Client: A proline sits at the start of a short helix on my target, a bacterial antibiotic biosynthesis monooxygenase, and I have a nanobody designed against the surface around it.

The target sequence is: MTIVVSVKYVLKPGKRDELLSFVMDNVKNTRKENGNLAYSHYPSLENEQEMFVFEMWETLKDLENHINMPHYVAFDDRRKPLLESYEAQVYEATLCRSTNKAPRAN

The starting nanobody is: EVQLVESGGGLVQPGRSLTLSCAASGFTVSDSTMGWYRQAPGKQRELVAAIYGESTYYADSVKGRFTISRDNAKNSIYLQMNSLRPEDTALYYCARVVIIYFGLEPVWGQGTQVTVSS

Here is the predicted structure of the unmutated complex.
Amino acid sequence: MTIVVSVKYVLKPGKRDELLSFVMDNVKNTRKENGNLAYSHYPSLENEQEMFVFEMWETLKDLENHINMPHYVAFDDRRKPLLESYEAQVYEATLCRSTNKAPRAN
Amino acid sequence: EVQLVESGGGLVQPGRSLTLSCAASGFTVSDSTMGWYRQAPGKQRELVAAIYGESTYYADSVKGRFTISRDNAKNSIYLQMNSLRPEDTALYYCARVVIIYFGLEPVWGQGTQVTVSS
């Protein structure tokens, strides 16, 4: 089983460009963490204030370590004043099918 | 009850050093991400340094000058501040840093003032 995390957060009006200016460092650093299988932030096409995050982790412990990592803490601290809302769901998942699978980049 | 008590602030001349201390009670500092924040007059509080396990973070403005450390036996964290500049003048807070992700709130100390002036 793997851990899948679905996050949706809504930014204050006009804050998306500011958020995007520092989000890539968070993505790059998170992908280096032990047990990270997938991580990125996706701007919504339907709502310019909305961001989606898809995450996959080998174990729940790996996710716990992630949320404590100083680089993530710094990112979250910088993001907090830009937020209107935040919600996340954590799932234990079993792969049912994989099509056109590619290896994760080093 | 979780509490954090900062000490070690003061008035110093530019180029001098200070060591800030933070004594924690009600939790074990090595189990949490601990951080130092600062707030200058009229500005928002900013994260200066953080420590979790062997991992650290430093804001660009202090990198190479400040060092965060932890003493598990004393349940304390420290901030060694070298080559102090007037722009380092702020109220410095120790924090148990928490992430909105789990709905936990940060725990803050009352702060210790650092003033760097001629």
């Amino acid at each position: 089983m793997t851990i899948v995390v679905s996050v949706k957060y809504v930014l204050k009006p006009g804050k998306r460009d500011e958020l995007l200016s520092f989000v890539m460092d968070n993505v790059k650093n998170t992908r280096k963490e032990n047990g990270n299988l997938a991580y990125s932030h996706y701007p919504s096409l339907e709502n310019e204030q909305e961001m989606f995050v898809f995450e996959m982790w080998e174990t729940l412990k790996d996710l716990e370590n992630h949320i404590n990592m100083p680089h993530y803490v710094a990112f979250d601290d910088r993001r907090k004043p830009l937020l209107e809302s935040y919600e996340a769901q954590v799932y234990e998942a079993t792969l049912c099918r994989s099509t056109n699978k590619a290896p994760r980049a080093n | 009850e979780v509490q954090l008590v900062e000490s070690g602030g003061g008035l110093v001349q530019p180029g001098r050093s200070l060591t800030l201390s933070c004594a924690a009670s009600g939790f074990t500092v090595s189990d949490s991400t601990m951080g130092w924040y600062r707030q200058a007059p009229g500005k928002q509080r900013e994260l200066v340094a953080a420590i979790y396990g062997e991992s650290t973070y430093y804001a660009d403005s202090v990198k190479g000058r400040f060092t965060i450390s932890r003493d598990n036996a004393k349940n304390s964290i420290y901030l060694q501040m070298n080559s102090l500049r007037p722009e380092d003048t702020a109220l410095y807070y120790c924090a148990r840093v928490v992430i909105i992700y789990f709905g936990l709130e940060p725990v803050w100390g009352q702060g210790t003032q650092v003033t760097v002036s001629s």

Consultant: That is Pro70, numbering each chain sequentially, with no antibody scheme. The binder's CDR2 loop surrounds it with Ala50, Tyr52, Ser55 and Tyr57. Thr33 in CDR1 hydrogen-bonds to target Asn68, while Val97 and Ile99 in CDR3 rest against target Val73. All structures and binding effects here are computed, and none has been tested experimentally.

Client: With Y52M/I100Y, would the binder hold the target more firmly?

Consultant: No, far less firmly, by prediction. Binder Tyr52 hydrogen-bonds to target Asn65 and covers Asn68, Met69 and Pro70, whereas methionine keeps only Pro70. In CDR3, Tyr100 reaches target Lys80, where isoleucine has no stable partner. Losing the broad ring at 52 may be the main cost, but the two swaps aren't separated.

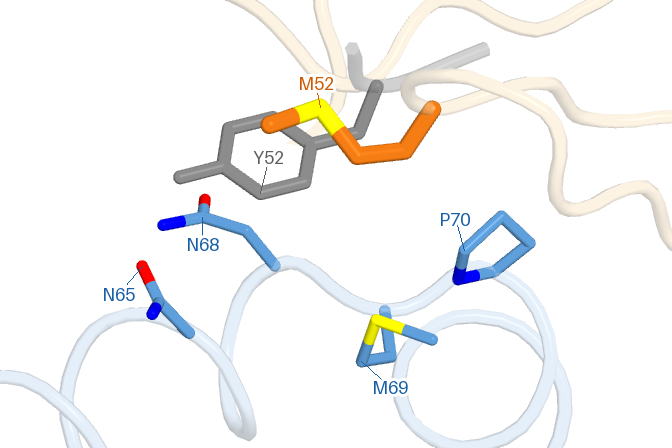
Y52M beside target Asn65, Asn68, Met69 and Pro70, with the old side chain gray, the new one orange and target residues blue. These views use one predicted model apiece and draw its polar contacts as dashes; the text follows the consensus of the predictions, so the two can differ.

Client: What's the likely effect of A50R?

Consultant: Likely a large loss in binding. The binder's small Ala50 sits directly against target Pro70, and with arginine the candidate has no reliable placement. A long, charged side chain probably fits poorly against this nonpolar spot.

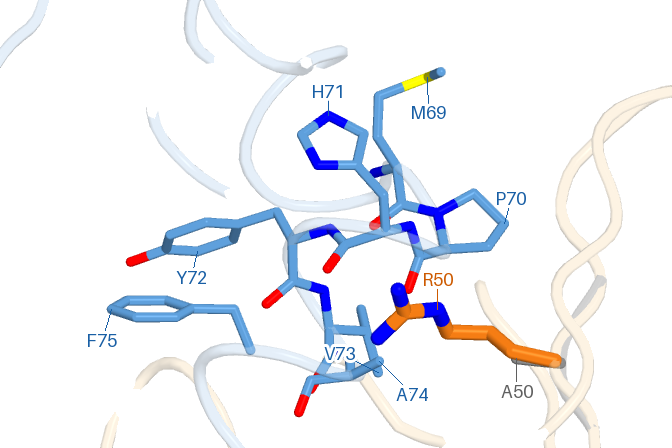
A50R laid onto the earlier design's pose, with target residues Met69 through Phe75.

Client: Is T56I/Y57R deleterious to binding?

Consultant: Yes, it is predicted to be severely so. Binder position 56 only grazes target Pro70 either way. Arg57 keeps the tyrosine's contacts with target Pro70 and Ala74, adds His71 and forms a salt bridge with Asp25. Those contacts don't explain the drop, though exposed salt bridges often gain little because water competes for both charges.

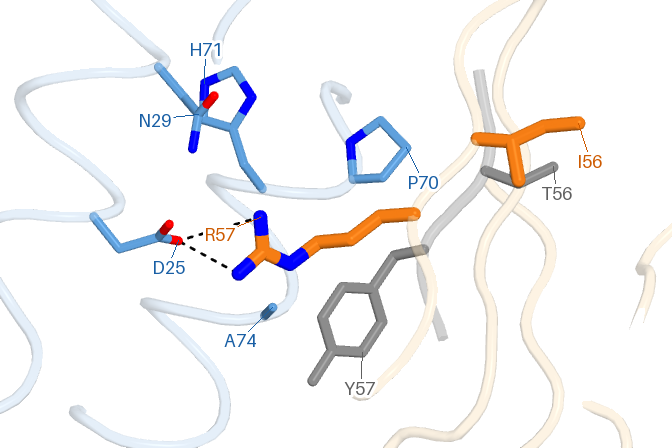
T56I/Y57R with target Asp25, Asn29, Pro70, His71 and Ala74.

Client: Should I expect I99L/Y101M to boost binding?

Consultant: No, expect little change. In CDR3, Leu99 still meets target Ile67 and Tyr72 but trades Val73 for Asp76. Met101 settles against target Tyr86, which the binder's tyrosine only brushes, along with Ala88, and binder Ile100 picks up target Lys80. The contacts seem to shuffle without net benefit, so the start remains the best design so far.

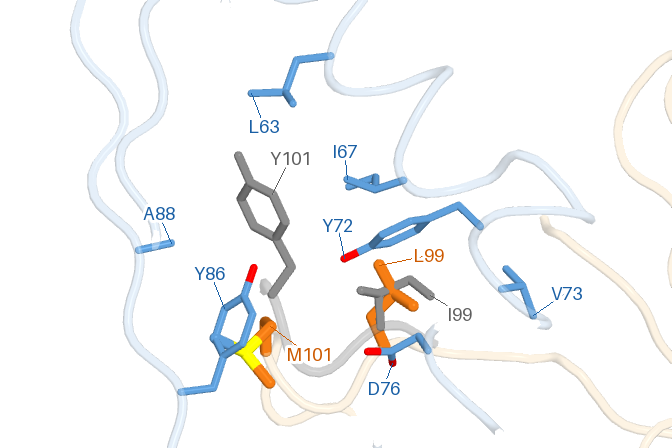
I99L/Y101M among target Ile67, Tyr72, Val73, Asp76, Tyr86 and Ala88.

Client: Is Y57V likely to make the binder stickier?

Consultant: No, likely less sticky. Valine at binder position 57 touches the same target residues as tyrosine, Pro70 and Ala74. I infer that a short, branched side chain covers them less fully than a phenol ring does.

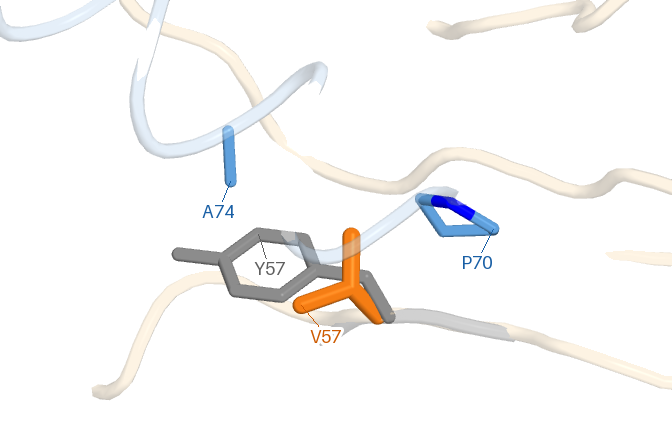
Y57V against target Pro70 and Ala74.

Client: Tell me plainly whether T33R helps or harms binding.

Consultant: It harms predicted binding greatly. Binder Thr33 hydrogen-bonds to both the backbone and side chain of target Asn68 and leans on Val73. With arginine, no dependable pose emerges. Threonine offers a hydroxyl and a methyl at short reach, a combination arginine presumably can't imitate.

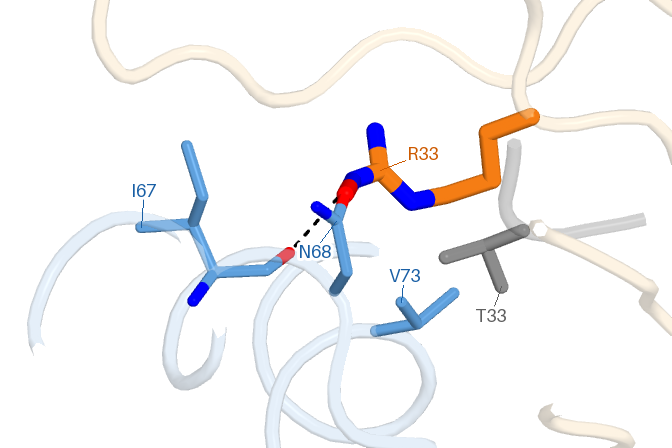
T33R near target Ile67, Asn68 and Val73.

Client: Would T33H/I51E give a firmer hold?

Consultant: No, the modelled hold is much weaker, and the complex becomes too uncertain to assign contacts. Histidine may be too bulky to replace binder Thr33 against target Asn68 and Val73. Meanwhile, glutamate puts a charge in place of CDR2's Ile51, which only skims target Pro70. Either swap could be responsible.

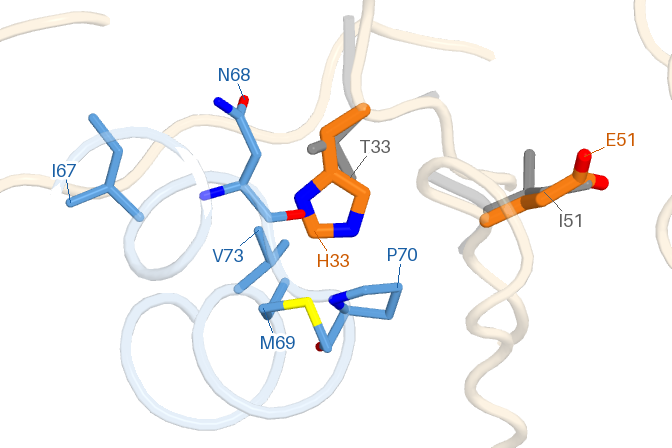
T33H/I51E laid onto the earlier design's pose, near target Asn68, Pro70 and Val73.

Client: What is S55V/Y57F likely to do?

Consultant: Likely weaken binding. Binder Val55 adds target Met69 to serine's Pro70 contact, and Phe57 still lies on target Pro70 and Ala74, so the contacts don't account for the loss. Both swaps remove a hydroxyl, which may matter at a partly wet edge of the interface.

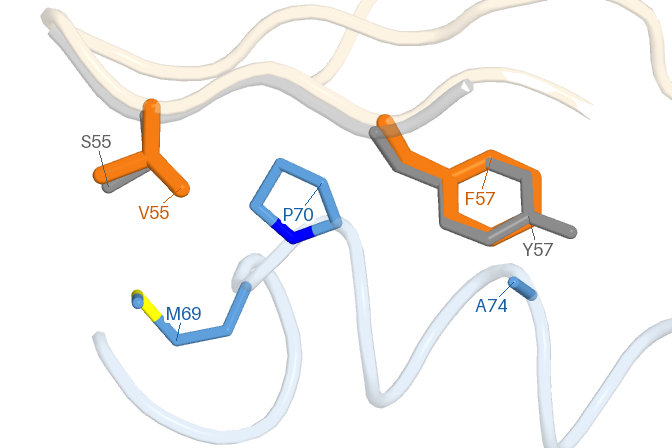
S55V/Y57F with target Met69, Pro70 and Ala74.

Client: Is Y101V deleterious?

Consultant: No, it is predicted to be neutral. Binder Tyr101 makes only glancing contact with target Tyr86 and Ala88, and valine rests on Ile67 instead. This position seems tolerant in the starting design, which is still the best design so far.

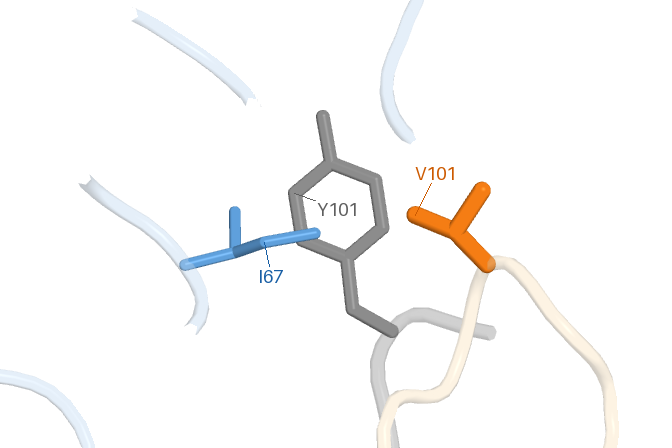
Y101V beside target Ile67, with the old binder laid onto the new pose.

Client: Should I expect a boost from A50L?

Consultant: Yes, a boost is likely. Binder Ala50 reaches only target Pro70, while leucine spans Pro70, Val73 and Ala74. Those residues form a nonpolar patch on one face of the helix, and leucine plausibly fills space that alanine leaves empty. This candidate becomes the best design so far, and Leu50 is carried forward.

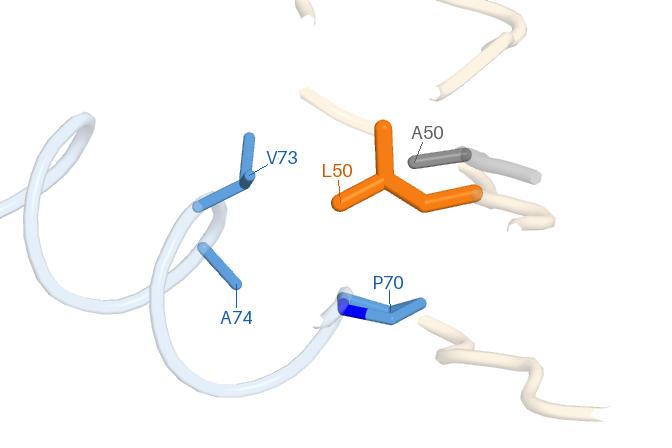
A50L against target Pro70, Val73 and Ala74.

Client: Is Y57P likely to make that design stickier?

Consultant: No, likely far less sticky. The swap removes the binder ring that covers target Pro70 and Ala74, and the candidate can't be placed with confidence. Proline also restricts the backbone and lacks an amide hydrogen, so it may distort CDR2.

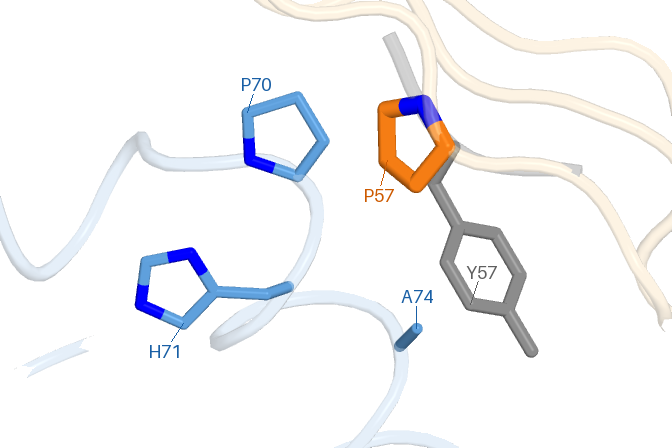
Y57P laid onto the earlier design's pose, with target Pro70, His71 and Ala74.

Client: Plainly, does I99A help or harm?

Consultant: It helps, according to the prediction. In the Leu50 design, binder Ile99 no longer has a consistent target contact. Alanine tucks against target Tyr72, and neighboring binder Ile100 gains a backbone hydrogen bond to target Asp76, plus packing against Asp76 and Tyr86. The smaller side chain probably lets CDR3 settle closer. Ala99 joins Leu50 in the best design so far.

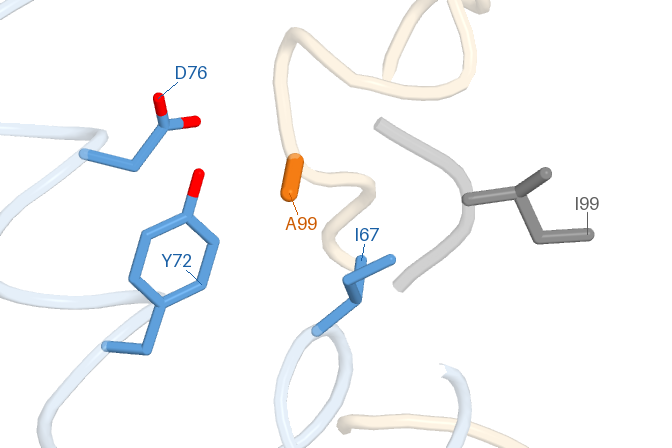
I99A near target Ile67, Tyr72 and Asp76, with the old binder laid onto the new pose.

Client: With Y52F/A99N, would it hold on more firmly?

Consultant: No, I'd expect a looser hold. Binder Phe52 keeps target Asn68, Met69 and Pro70 but loses the hydrogen bond to Asn65. Binder Asn99 meets target Ile67 instead of Tyr72, and Ile100 loses both its bond and its packing with target Asp76. That suggests CDR3 is unseated, although neither swap can be blamed alone.

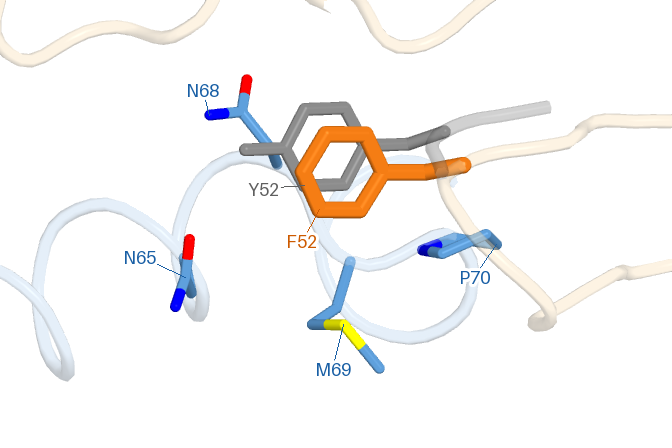
Y52F beside target Asn65, Asn68, Met69 and Pro70.

Client: What's the likely effect of L50F?

Consultant: Likely a steep loss in binding. Binder Leu50 fits against target Pro70, Val73 and Ala74, but phenylalanine leaves the pose unresolved. Being hydrophobic is apparently not enough, as a rigid ring may overfill the space.

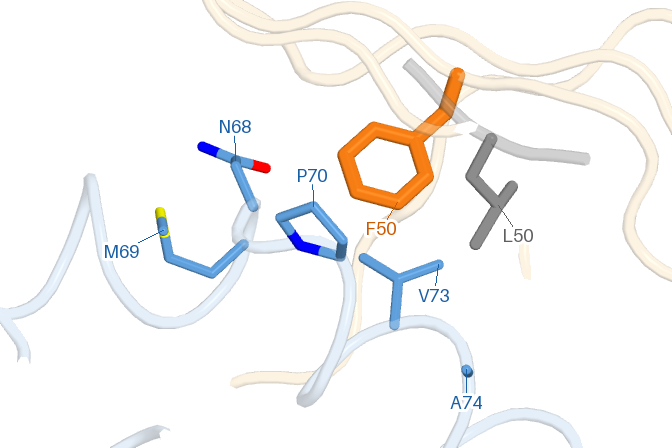
L50F laid onto the earlier design's pose, near target Pro70, Val73 and Ala74.

Client: Is S55R deleterious to binding?

Consultant: Yes, deleterious in the model. Serine and arginine at binder position 55 both touch target Pro70, so the contacts offer no clear reason. Arginine may pay for confining a long, charged side chain that finds no new partner.

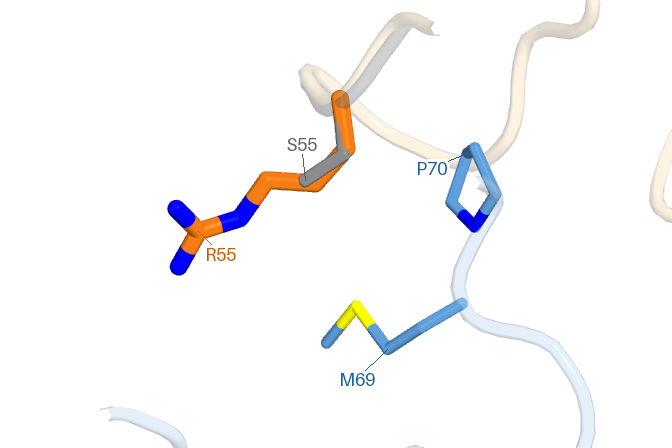
S55R beside target Met69 and Pro70.

Client: Should I expect L50A/Y101N to boost binding?

Consultant: No, expect a decline. Returning binder position 50 to alanine gives up target Val73 and Ala74. Binder Tyr101, which in this design lies against target Ile67, Ala88 and Val90, becomes an asparagine touching Tyr72 and Tyr86. The earlier A50L result suggests that losing leucine contributes, while the share from position 101 is unclear.

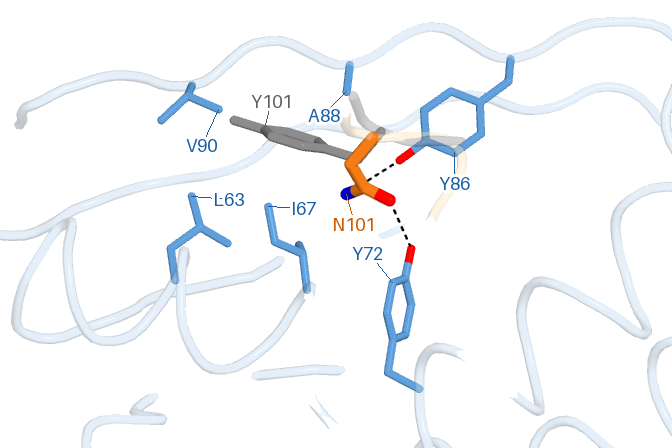
Y101N among target Ile67, Tyr72, Tyr86, Ala88 and Val90.

Client: Is Y52W/P106N likely to make the binder stickier?

Consultant: Yes, likely stickier. Binder Trp52 spreads across target Asn65, Asn68, Met69 and Pro70, though tyrosine's hydrogen bond to Asn65 goes, as does binder Thr33's bond to the Asn68 side chain. In CDR3, Asn106 just brushes target Asp77 and Lys80, where proline has no lasting contact. The wider ring may outweigh the lost bonds, but the gain belongs to the pair, and both swaps are kept.

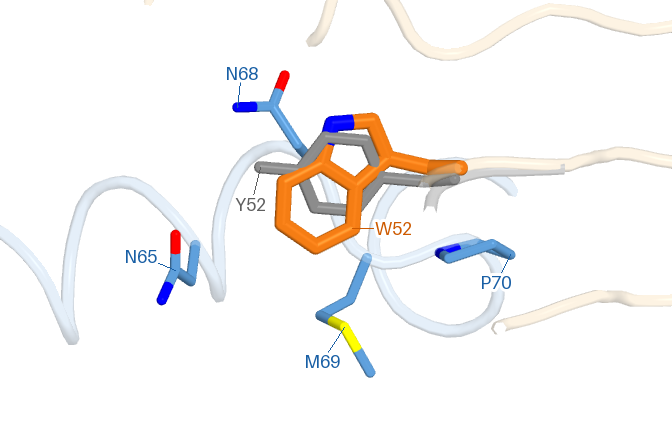
Y52W against target Asn65, Asn68, Met69 and Pro70.

Client: Which design comes out best overall?

Consultant: The one carrying A50L/Y52W/I99A/P106N. It is predicted to bind far better than the start, with a confidently modelled interface.

Its sequence is: EVQLVESGGGLVQPGRSLTLSCAASGFTVSDSTMGWYRQAPGKQRELVALIWGESTYYADSVKGRFTISRDNAKNSIYLQMNSLRPEDTALYYCARVVAIYFGLENVWGQGTQVTVSS

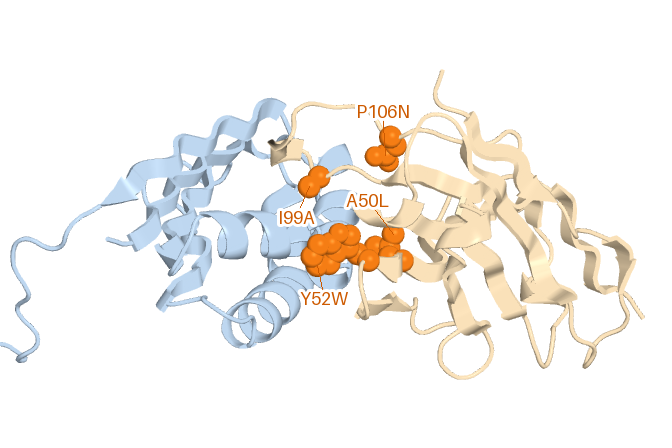
The whole final complex, with the target pale blue, the binder pale orange and the side chains of A50L/Y52W/I99A/P106N as orange spheres.

Client: So what does this target want from a binder?

Consultant: The predictions favor a close fit around target Pro70, Val73 and Ala74. At binder position 50, that means a medium aliphatic side chain: leucine beats alanine, while phenylalanine and arginine fare very badly. Position 52 appears to suit a broad aromatic ring, even without a hydrogen bond. Tyr57 and the small, polar Ser55 are best retained, as is Thr33, which bonds to the backbone of target Asn68.

In CDR3, they favor a small residue at 99, with Ile100's backbone bonded to target Asp76. Position 101 tolerates valine in the starting design, but in the final one Tyr101 and Phe102 both lie on target Ile67, so that freedom may not carry over. The binder's Val98 backbone and framework Tyr37 also hydrogen-bond to target Lys80 and Asp77 respectively, though no candidate varies them.

The predictions argue against bulk at binder position 33, proline at 57 and arginine at 50, 55 or 57. Around this target's proline, they appear to reward matching size and shape more than added charge.